# Refining a nanobody against a Kribbella CGNR zinc finger protein

The target, a CGNR zinc finger protein from Kribbella (possibly a single domain of it): MSRVPTADPLLGFVLDFCNTYDLLEDPPDRLSMPLVARLADRSELPPPGLADDDLERVRAVRNQLYEVFAADSMDAQIGVLNRLFDSYGATPRLVERRSTSAALGTSAPRLAATGGSDPVARLAVASADALARAIAEGAGDRLRTCAGDPCRCVYVDRSKANRQRYCCELCNDRMASAAYRRRKAD

The starting nanobody, which served as the first lead: QVQLQESGGGLVQAGGSLRLSCAASGSISDIKTTGWYRQAPGKEREQVAGIFSDGDTEYADSVKGRFTISRDNDTVYLQMNSLKPEDTAVYYCAASHGFLISSSHRYDYWGQGTQVTVSS

Predicted structure:
């Protein structure tokens, strides 16, 4: 039984970041550096330090992260992530982890990947690291793209049965209504 | 799973006020954003207001200064003042696991809706 990933603000940010390209919007691609900064701020992440002329590189990072959600196997997910780590110069770093229990008062560090001084590389590596942690926890098969048509949004299946096919209730309802109409028409 | 229940809708004269409530239940710890949408007959569903987990708020231009969104524990409120006939719509509460709320389909969960009717 796969596991729902541990709550992680960085994973939440990655989902929002990927979904800045959304086929149900007009225009579908709403990526901007101010938007990325706003999403990071709300996720309580450090300012990303991105400038407007980073836009095309950041769009490429979004597309590469999307491939993890679209992958059809764990081996494919690992391949995408390891290429991302190589491309952006990921290096290991020990980071402090927030205590989850005040009674114990313990805070053990964790190993994380970091992208050095280039802000685009930092974004790419931190995002890939969050996805890698979710996979390492056994949640890789919960990282998915919506089966709705049209839709390409990414999501995490948080359901107990691990059988969610759509990113949200509206896509689920939209697709159920279309299927019902097809059956009734014949 | 998260369930949302709206209340407080009804009929009111132009210039009047109503307060909508949205009660959330279920697995609500991972909800980052709650919002209000509305849909008038023959129109697309549009965002009215949103409140983020850190307490920040956003409003559609058409309601700024008249509507106030707020949260108290598991309940989100929409205070609607100086109501106009064009505010007539079904009002929906919605909740999201994320902060990207520019589109209705970014919201993971929806309530059943409550009718607000503003007579001239």
């Amino acid at each position: 039984m796969s596991r729902v990933p541990t709550a992680d603000p960085l994973l939440g940010f990655v989902l929002d970041f990927c979904n800045t390209y959304d086929l149900l919007e007009d225009p579908p691609d709403r990526l901007s550096m101010p938007l990325v900064a706003r999403l990071a701020d709300r996720s309580e992440l450090p300012p990303p330090g991105l400038a407007d002329d980073d836009l095309e590189r950041v769009r490429a990072v979004r597309n590469q992260l999307y491939e993890v959600f679209a992958a059809d196997s764990m081996d494919a997910q690992i391949g995408v992530l390891n290429r991302l780590f190589d491309s952006y110069g990921a290096t290991p770093r020990l980071v402090e982890r927030r205590s989850t229990s005040a009674a114990l008062g313990t805070s053990a560090p964790r190993l994380a990947a970091t992208g050095g001084s280039d802000p685009v590389a930092r974004l790419a590596v931190a995002s890939a690291d969050a996805l890698a942690r979710a996979i390492a926890e056994g949640a890789g098969d919960r990282l998915r793209t919506c089966a709705g048509d049209p839709c390409r949004c990414v999501y995490v299946d948080r359901s107990k049965a691990n059988r969610q096919r759509y990113c949200c209730e509206l896509c689920n309802d939209r697709m159920a209504s279309a299927a019902y109409r097809r059956r009734k028409a014949d | 799973q998260v369930q949302l229940q709206e209340s407080g809708g009804g009929l009111v004269q132009a210039g009047g006020s109503l307060r909508l409530s949205c009660a959330a239940s279920g697995s609500i710890s991972d909800i980052k954003t709650t919002g209000w949408y509305r849909q008038a007959p023959g129109k697309e569903r549009e965002q009215v207001a949103g409140i983020f987990s850190d307490g920040d708020t956003e409003y559609a231009d058409s309601v700024k200064g008249r509507f106030t969104i707020s949260r108290d524990n598991d309940t989100v409120y929409l205070q609607m003042n100086s109501l106009k006939p064009e505010d007539t719509a079904v009002y929906y509460c919605a909740a999201s696991h994320g902060f990207l709320i520019s589109s209705s389909h970014r919201y993971d969960y929806w309530g059943q809706g409550t009718q607000v009717t503003v007579s001239s």

Residues are numbered sequentially along each chain, not by an antibody scheme. Every structure and binding outcome here was predicted, with no experimental measurements behind it.

The site combined helices and loops. From the binder's CDR2, F52, D56 and E58 gathered around the target's helical R42. In CDR3, F99 and L100 lay against the target's helices near D16 and L39, while H105 and R106 met the loop carrying its D22. The binder's framework residue W110 reached the target's E169 and L170.

## CDR2 and CDR3 along the helices

Round 1 tried D54->F/D56->L/Y107->L. The binder's D56 formed a salt bridge with the target's R42, D54 grazed that arginine, and Y107 grazed the target's C168. In simulations of the complex, the variant was predicted to bind far less favorably than the current lead. It had no reliable placement on the target. Swapping acids for hydrophobic groups beside an arginine was a plausible cause, though the substitutions could not be separated.

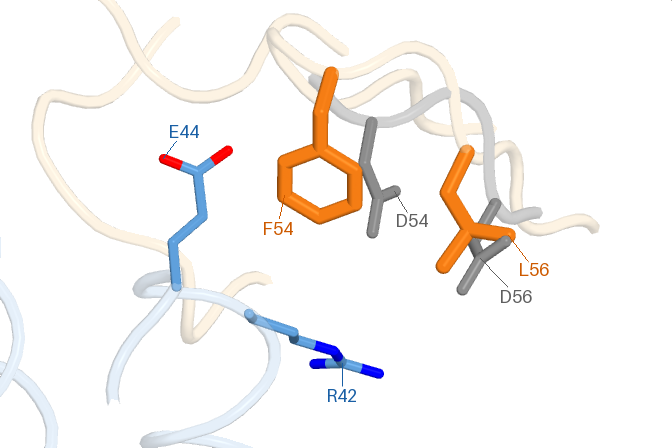
D54->F/D56->L near the target's R42 and E44, with old side chains in gray, new ones in orange and target residues in blue. The close-ups each come from a single predicted structure, whose polar contacts are dashed; some don't hold up in repeat predictions, and the text doesn't count them.

Round 2 tested L100->I, at a leucine nestled against the target's D16, N19, T20, L35 and L39. In the model, this appeared to leave the binder much worse at binding. No dependable arrangement of the complex emerged. Isoleucine is just as hydrophobic but branches closer to the backbone, so this spot probably selected for shape.

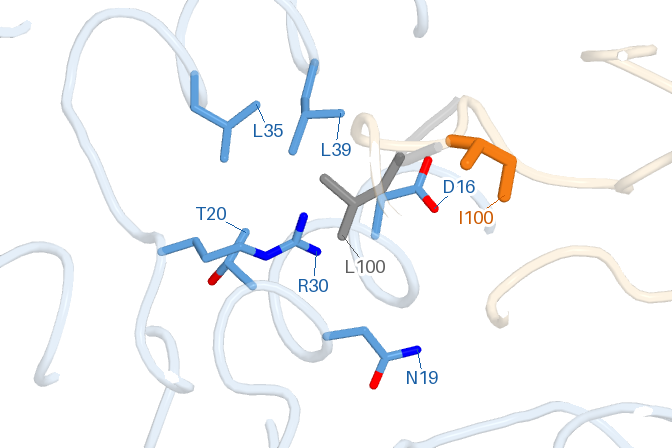
L100->I among the target's D16, N19, T20, R30, L35 and L39.

Round 3 combined F52->Y/D54->R/S104->H. F52 rested on the target's R42, while D54 and S104 only brushed its R42 and L170, respectively. The variant was predicted to bind far less strongly. Yet Y52 hydrogen-bonded to the target's R42, R54 formed a salt bridge with its D41, and H104 bonded to the backbone of its L24. Meanwhile, the binder's H105 lost its hold on the target's C168 and its hydrogen bond to D22. Disturbing CDR3, or placing a positive charge near R42, may have outweighed the gains.

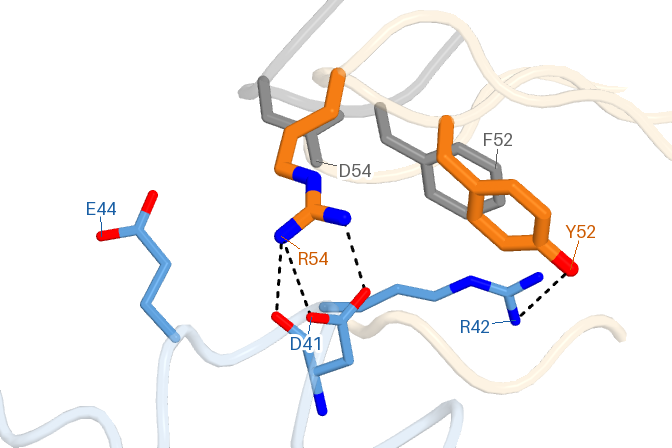
F52->Y/D54->R beside the target's D41, R42 and E44.

## CDR1 and the flanks of the site

Round 4 introduced K32->Y/S103->V. K32, in CDR1, had no lasting partner, and S103, in CDR3, hydrogen-bonded to the target's E25. The variant was computed to bind more favorably and became the current lead. Y32 lay against the target's P9 and hydrogen-bonded to the backbone of its D8, while V103 gave up the bond to E25. The binder's D30 gained the target's A7 and F99 gained its P9 and G12, although L100 lost its N19, T20 and L35. Aromatic rings stack well on proline, making Y32 the likelier contributor, but neither substitution was tested alone.

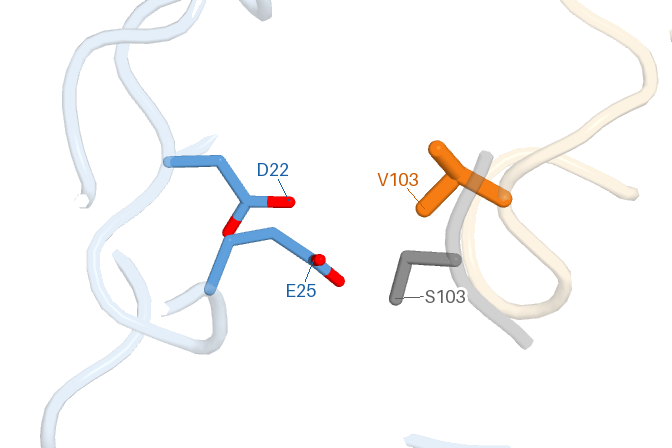
S103->V next to the target's D22 and E25.

Round 5 made E58->W/Y109->T. E58 formed a salt bridge with the target's R42, and Y109 skimmed its R158 and E169. The pair appeared to leave the modelled binder much worse at binding. Its position on the target became uncertain. Replacing a charge partner with a bulky ring might have been responsible, but so might the loss of the tyrosine.

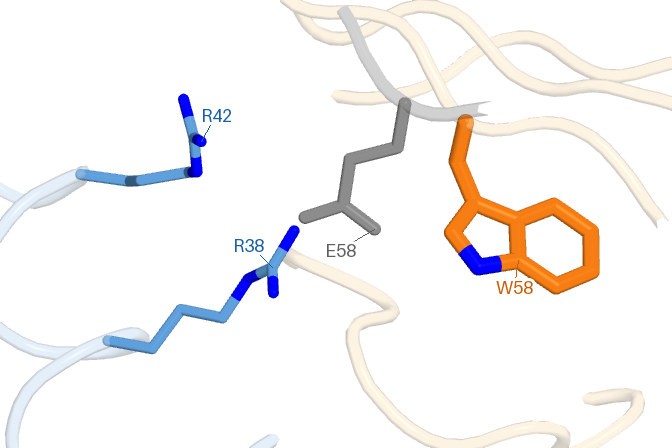
E58->W near the target's R38 and R42.

## The surface around R42

Round 6 tested F99->Q. The phenylalanine touched the target's P9, G12, R42 and S43, and its backbone hydrogen-bonded to D16. The variant was expected to bind far less strongly. Q99 kept that backbone bond and added hydrogen bonds with R42, but let go of P9, G12 and S43, and the binder's Y32 slipped off P9 as well. A flexible amide apparently could not replace a broad ring spanning both helices.

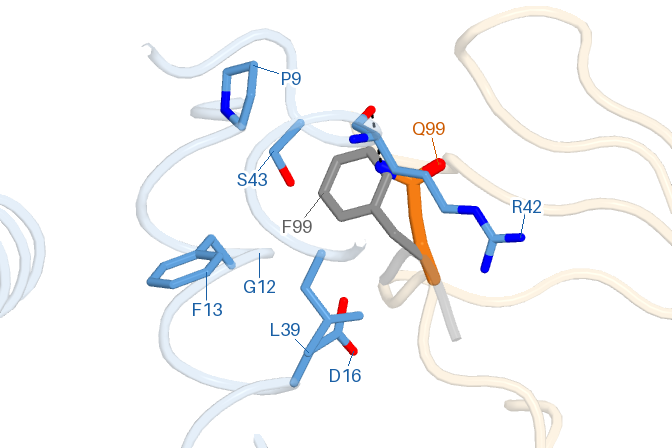
F99->Q amid the target's P9, G12, F13, D16, L39, R42 and S43.

Round 7 tried E58->M, changing only this salt-bridge partner of the target's R42. In simulation, the variant was predicted to bind far less favorably than the current lead. M58 found no stable contact. Methionine is similar in length to glutamate but neutral, which suggested that the charge mattered in this lead.

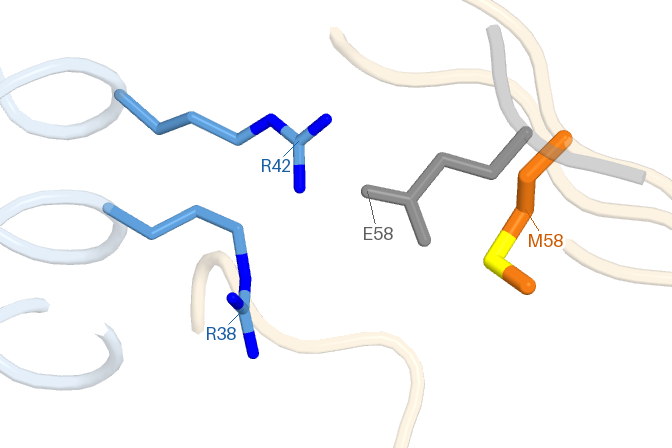
E58->M beside the target's R38 and R42.

Round 8 paired D54->W/H97->E. D54 lay at the fringe of the target's R42, and H97 leaned on its R158. In the model, the binder appeared to become much worse at binding. No trustworthy complex formed, so contacts could not explain the result. A glutamate near an arginine looks attractive on paper, but it arrived alongside a bulky tryptophan, and either could have done the damage.

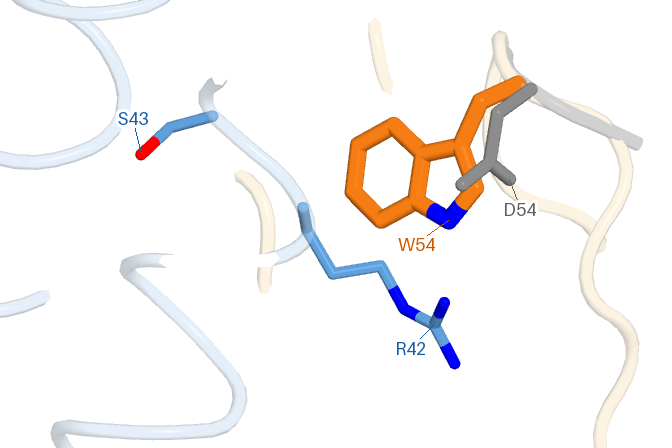
D54->W near the target's R42 and S43, with the variant laid onto the earlier design's pose.

Round 9 made F52->Q/D108->G. F52 sat against the target's R42, and D108 lightly touched its C167 and E169. The variant was predicted to bind far less strongly. Q52 still touched R42 and now hydrogen-bonded to it, but G108 contacted nothing consistently, and the binder's Y32 lost its bond to the target's D8. Losing a flat ring against the arginine, or loosening CDR3 with glycine, were both possible explanations.

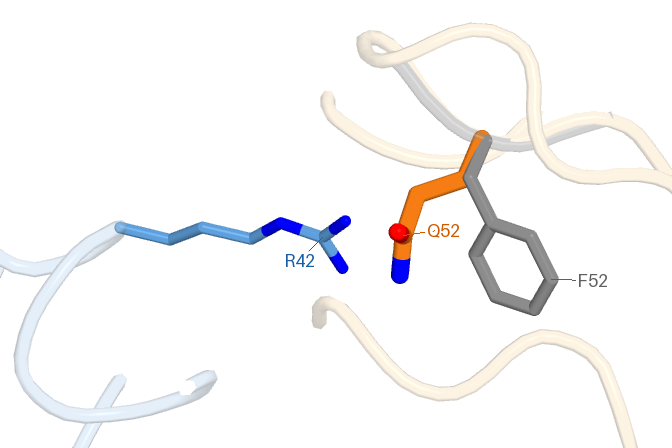
F52->Q at the target's R42, with the old binder laid onto the new pose.

Round 10 tried Y32->K/E58->I. Y32 held the target's D8 and P9, and E58 paired with its R42. The variant was computed to bind less favorably than the current lead. Neither new side chain found a partner. The binder's D30 and F99 lost their round 4 gains, while L100 recovered its earlier contacts, suggesting that position 32 influenced how the binder sat. The contacts did not explain why this decline was milder than with E58->M alone.

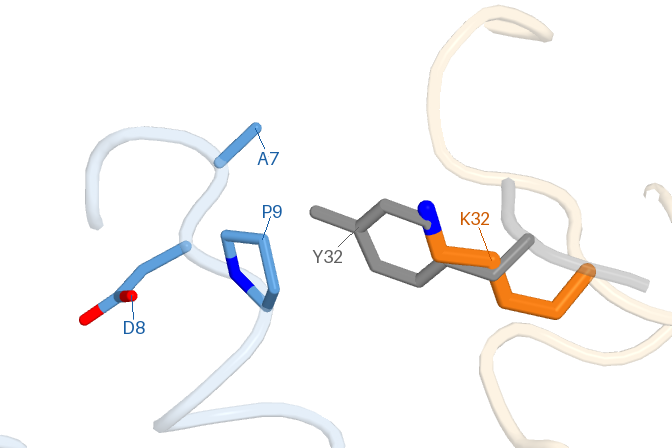
Y32->K beside the target's A7, D8 and P9.

Round 11 tested F52->Y by itself, adding a hydroxyl to the ring that rested on the target's R42. In the model, this appeared to leave the binder better at binding, and the variant became the current lead. Y52 stayed against R42 and hydrogen-bonded to the target's R38, while the binder's Q1 reached its S159. Tyrosine probably helped by adding a polar group without sacrificing the ring. The same substitution had been part of round 3, where its companions, or the different lead, may have masked its value.

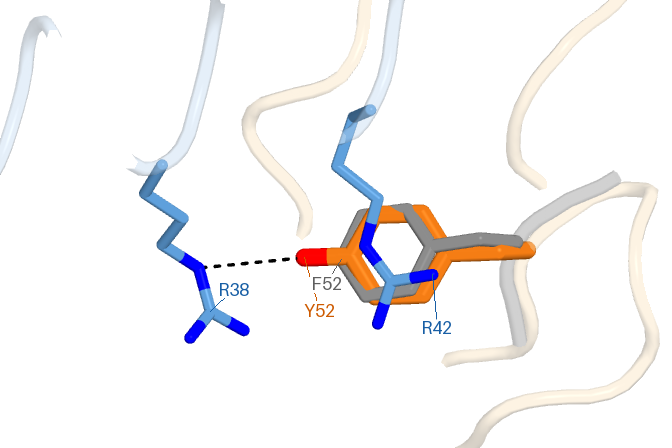
F52->Y with the target's R38 and R42.

## The rim and its neighboring contacts

Round 12 combined T33->V/S104->P/D108->H. T33 made no sustained contact, S104 brushed the target's L170, and D108 brushed its C167, C168 and E169. The variant was predicted to bind more strongly and became the current lead. The contacts were essentially unchanged and did not explain the gain. Proline might have stiffened CDR3, or removing an acid near the target's E169 might have eased repulsion.

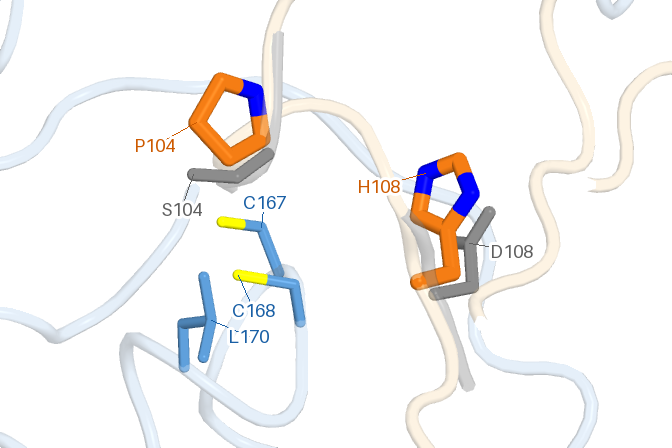
S104->P/D108->H near the target's C167, C168 and L170.

Round 13 made Y52->E/D54->N/Y109->K. Y52 lay against the target's R42, D54 by now formed a salt bridge with it, and Y109 skimmed the target's R158 and E169. Simulations of the complex predicted that the variant would bind far less favorably. E52 and N54 hardly reached R42, the binder's D56 no longer nestled against it, and K109 only grazed E169. The grip on the arginine seemed to have loosened, with a new acid no substitute for the ring and the existing salt bridge.

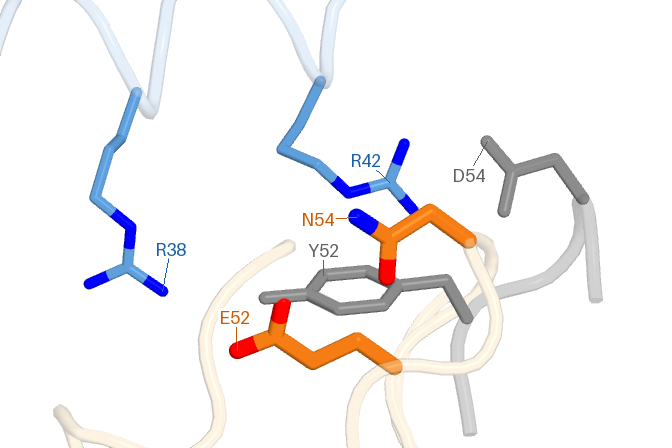
Y52->E/D54->N near the target's R38 and R42.

Round 14 tried Y32->K/H108->R. Y32 engaged the target's D8 and P9, while H108 glanced off its C167, C168 and E169. The pair appeared to leave the modelled binder much worse at binding. R108 reached the target's Q164, but K32 again had no partner, and the binder's D30 and F99 retreated as in round 10. This repetition pointed toward the lost tyrosine without clearing the arginine.

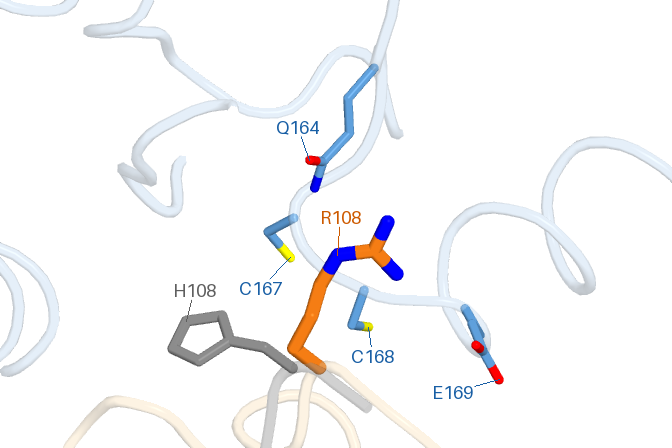
H108->R among the target's Q164, C167, C168 and E169.

## CDR1 near D8 and P9

Round 15 introduced S29->N/Y32->D/G98->L. S29 grazed the target's A7, Y32 held its D8 and P9, and G98 lay close to its G12 and D16. The variant was expected to bind far less strongly. It could not be placed with confidence. An acid near the target's D8 could have been repelled, and leucine may have been too large for the glycine's space.

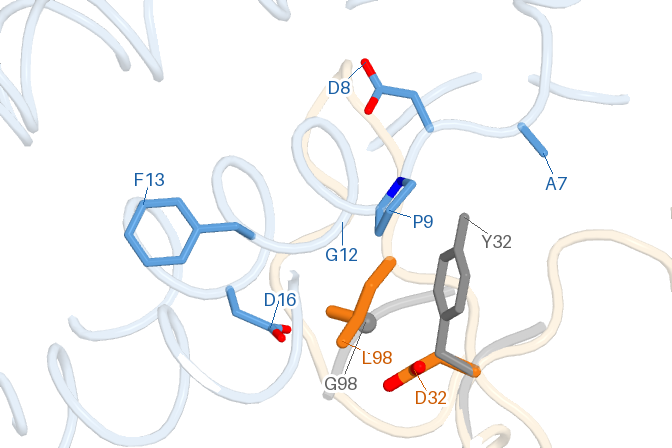
Y32->D/G98->L near the target's A7, D8, P9, G12, F13 and D16, with the variant laid onto the earlier design's pose.

Round 16 tested Y32->W, replacing the ring that covered the target's P9 and hydrogen-bonded to the backbone of its D8. The variant was computed to bind about as favorably as the current lead, which was retained. W32 lost the hydrogen bond but lay against both D8 and P9. Aromatic surface probably mattered more here than the hydroxyl itself.

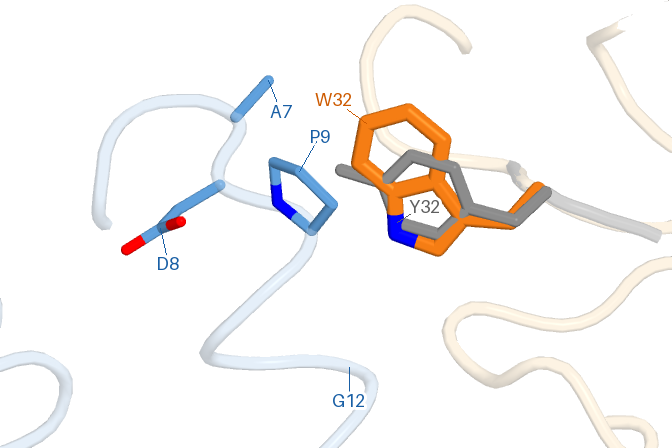
Y32->W beside the target's A7, D8, P9 and G12.

## What the target favors

The best design came from round 12 and carried K32->Y/T33->V/F52->Y/S103->V/S104->P/D108->H. It was predicted to bind far better than the starting nanobody, with a confidently modelled interface.

Its sequence: QVQLQESGGGLVQAGGSLRLSCAASGSISDIYVTGWYRQAPGKEREQVAGIYSDGDTEYADSVKGRFTISRDNDTVYLQMNSLKPEDTAVYYCAASHGFLISVPHRYHYWGQGTQVTVSS

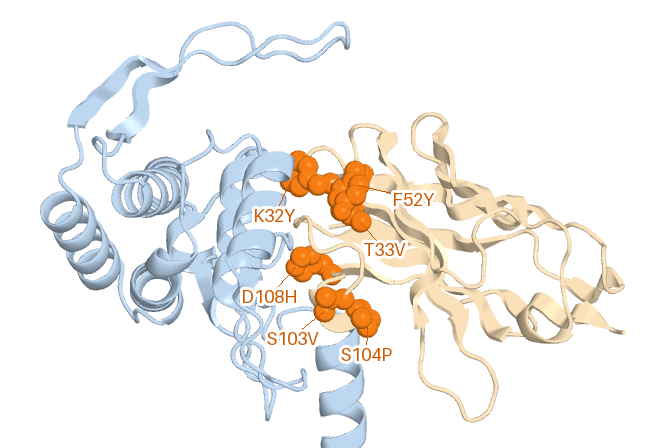
The final complex, with the target in pale blue, the binder in pale orange and side chains that differ from the start as orange spheres.

The predictions favored aromatic rings at three binder positions: tyrosine or tryptophan at 32 against the target's P9, phenylalanine at 99 spanning its P9, G12, R42 and S43, and tyrosine at 52 against its R42. They also favored leucine at 100, beside the target's D16 and L39, and acids around R42. The binder's D54 and D56 formed the final salt bridges there, and every variant that replaced E58 fared worse, although its own bridge was absent from the final model.

The binder's D30 and H97 met the target's R158, H105 and R106 held the region around its D22, and W110 engaged its E169 and L170. None was varied alone, so keeping them was the cautious reading. Rim positions such as the binder's 103, 104 and 108 offered more room for change.

The predictions argued against trading the key rings for flexible polar or charged side chains, removing the CDR2 acids, or shifting the branch point at position 100. New hydrogen bonds did not guarantee better predicted binding, particularly when established contacts were lost along the way.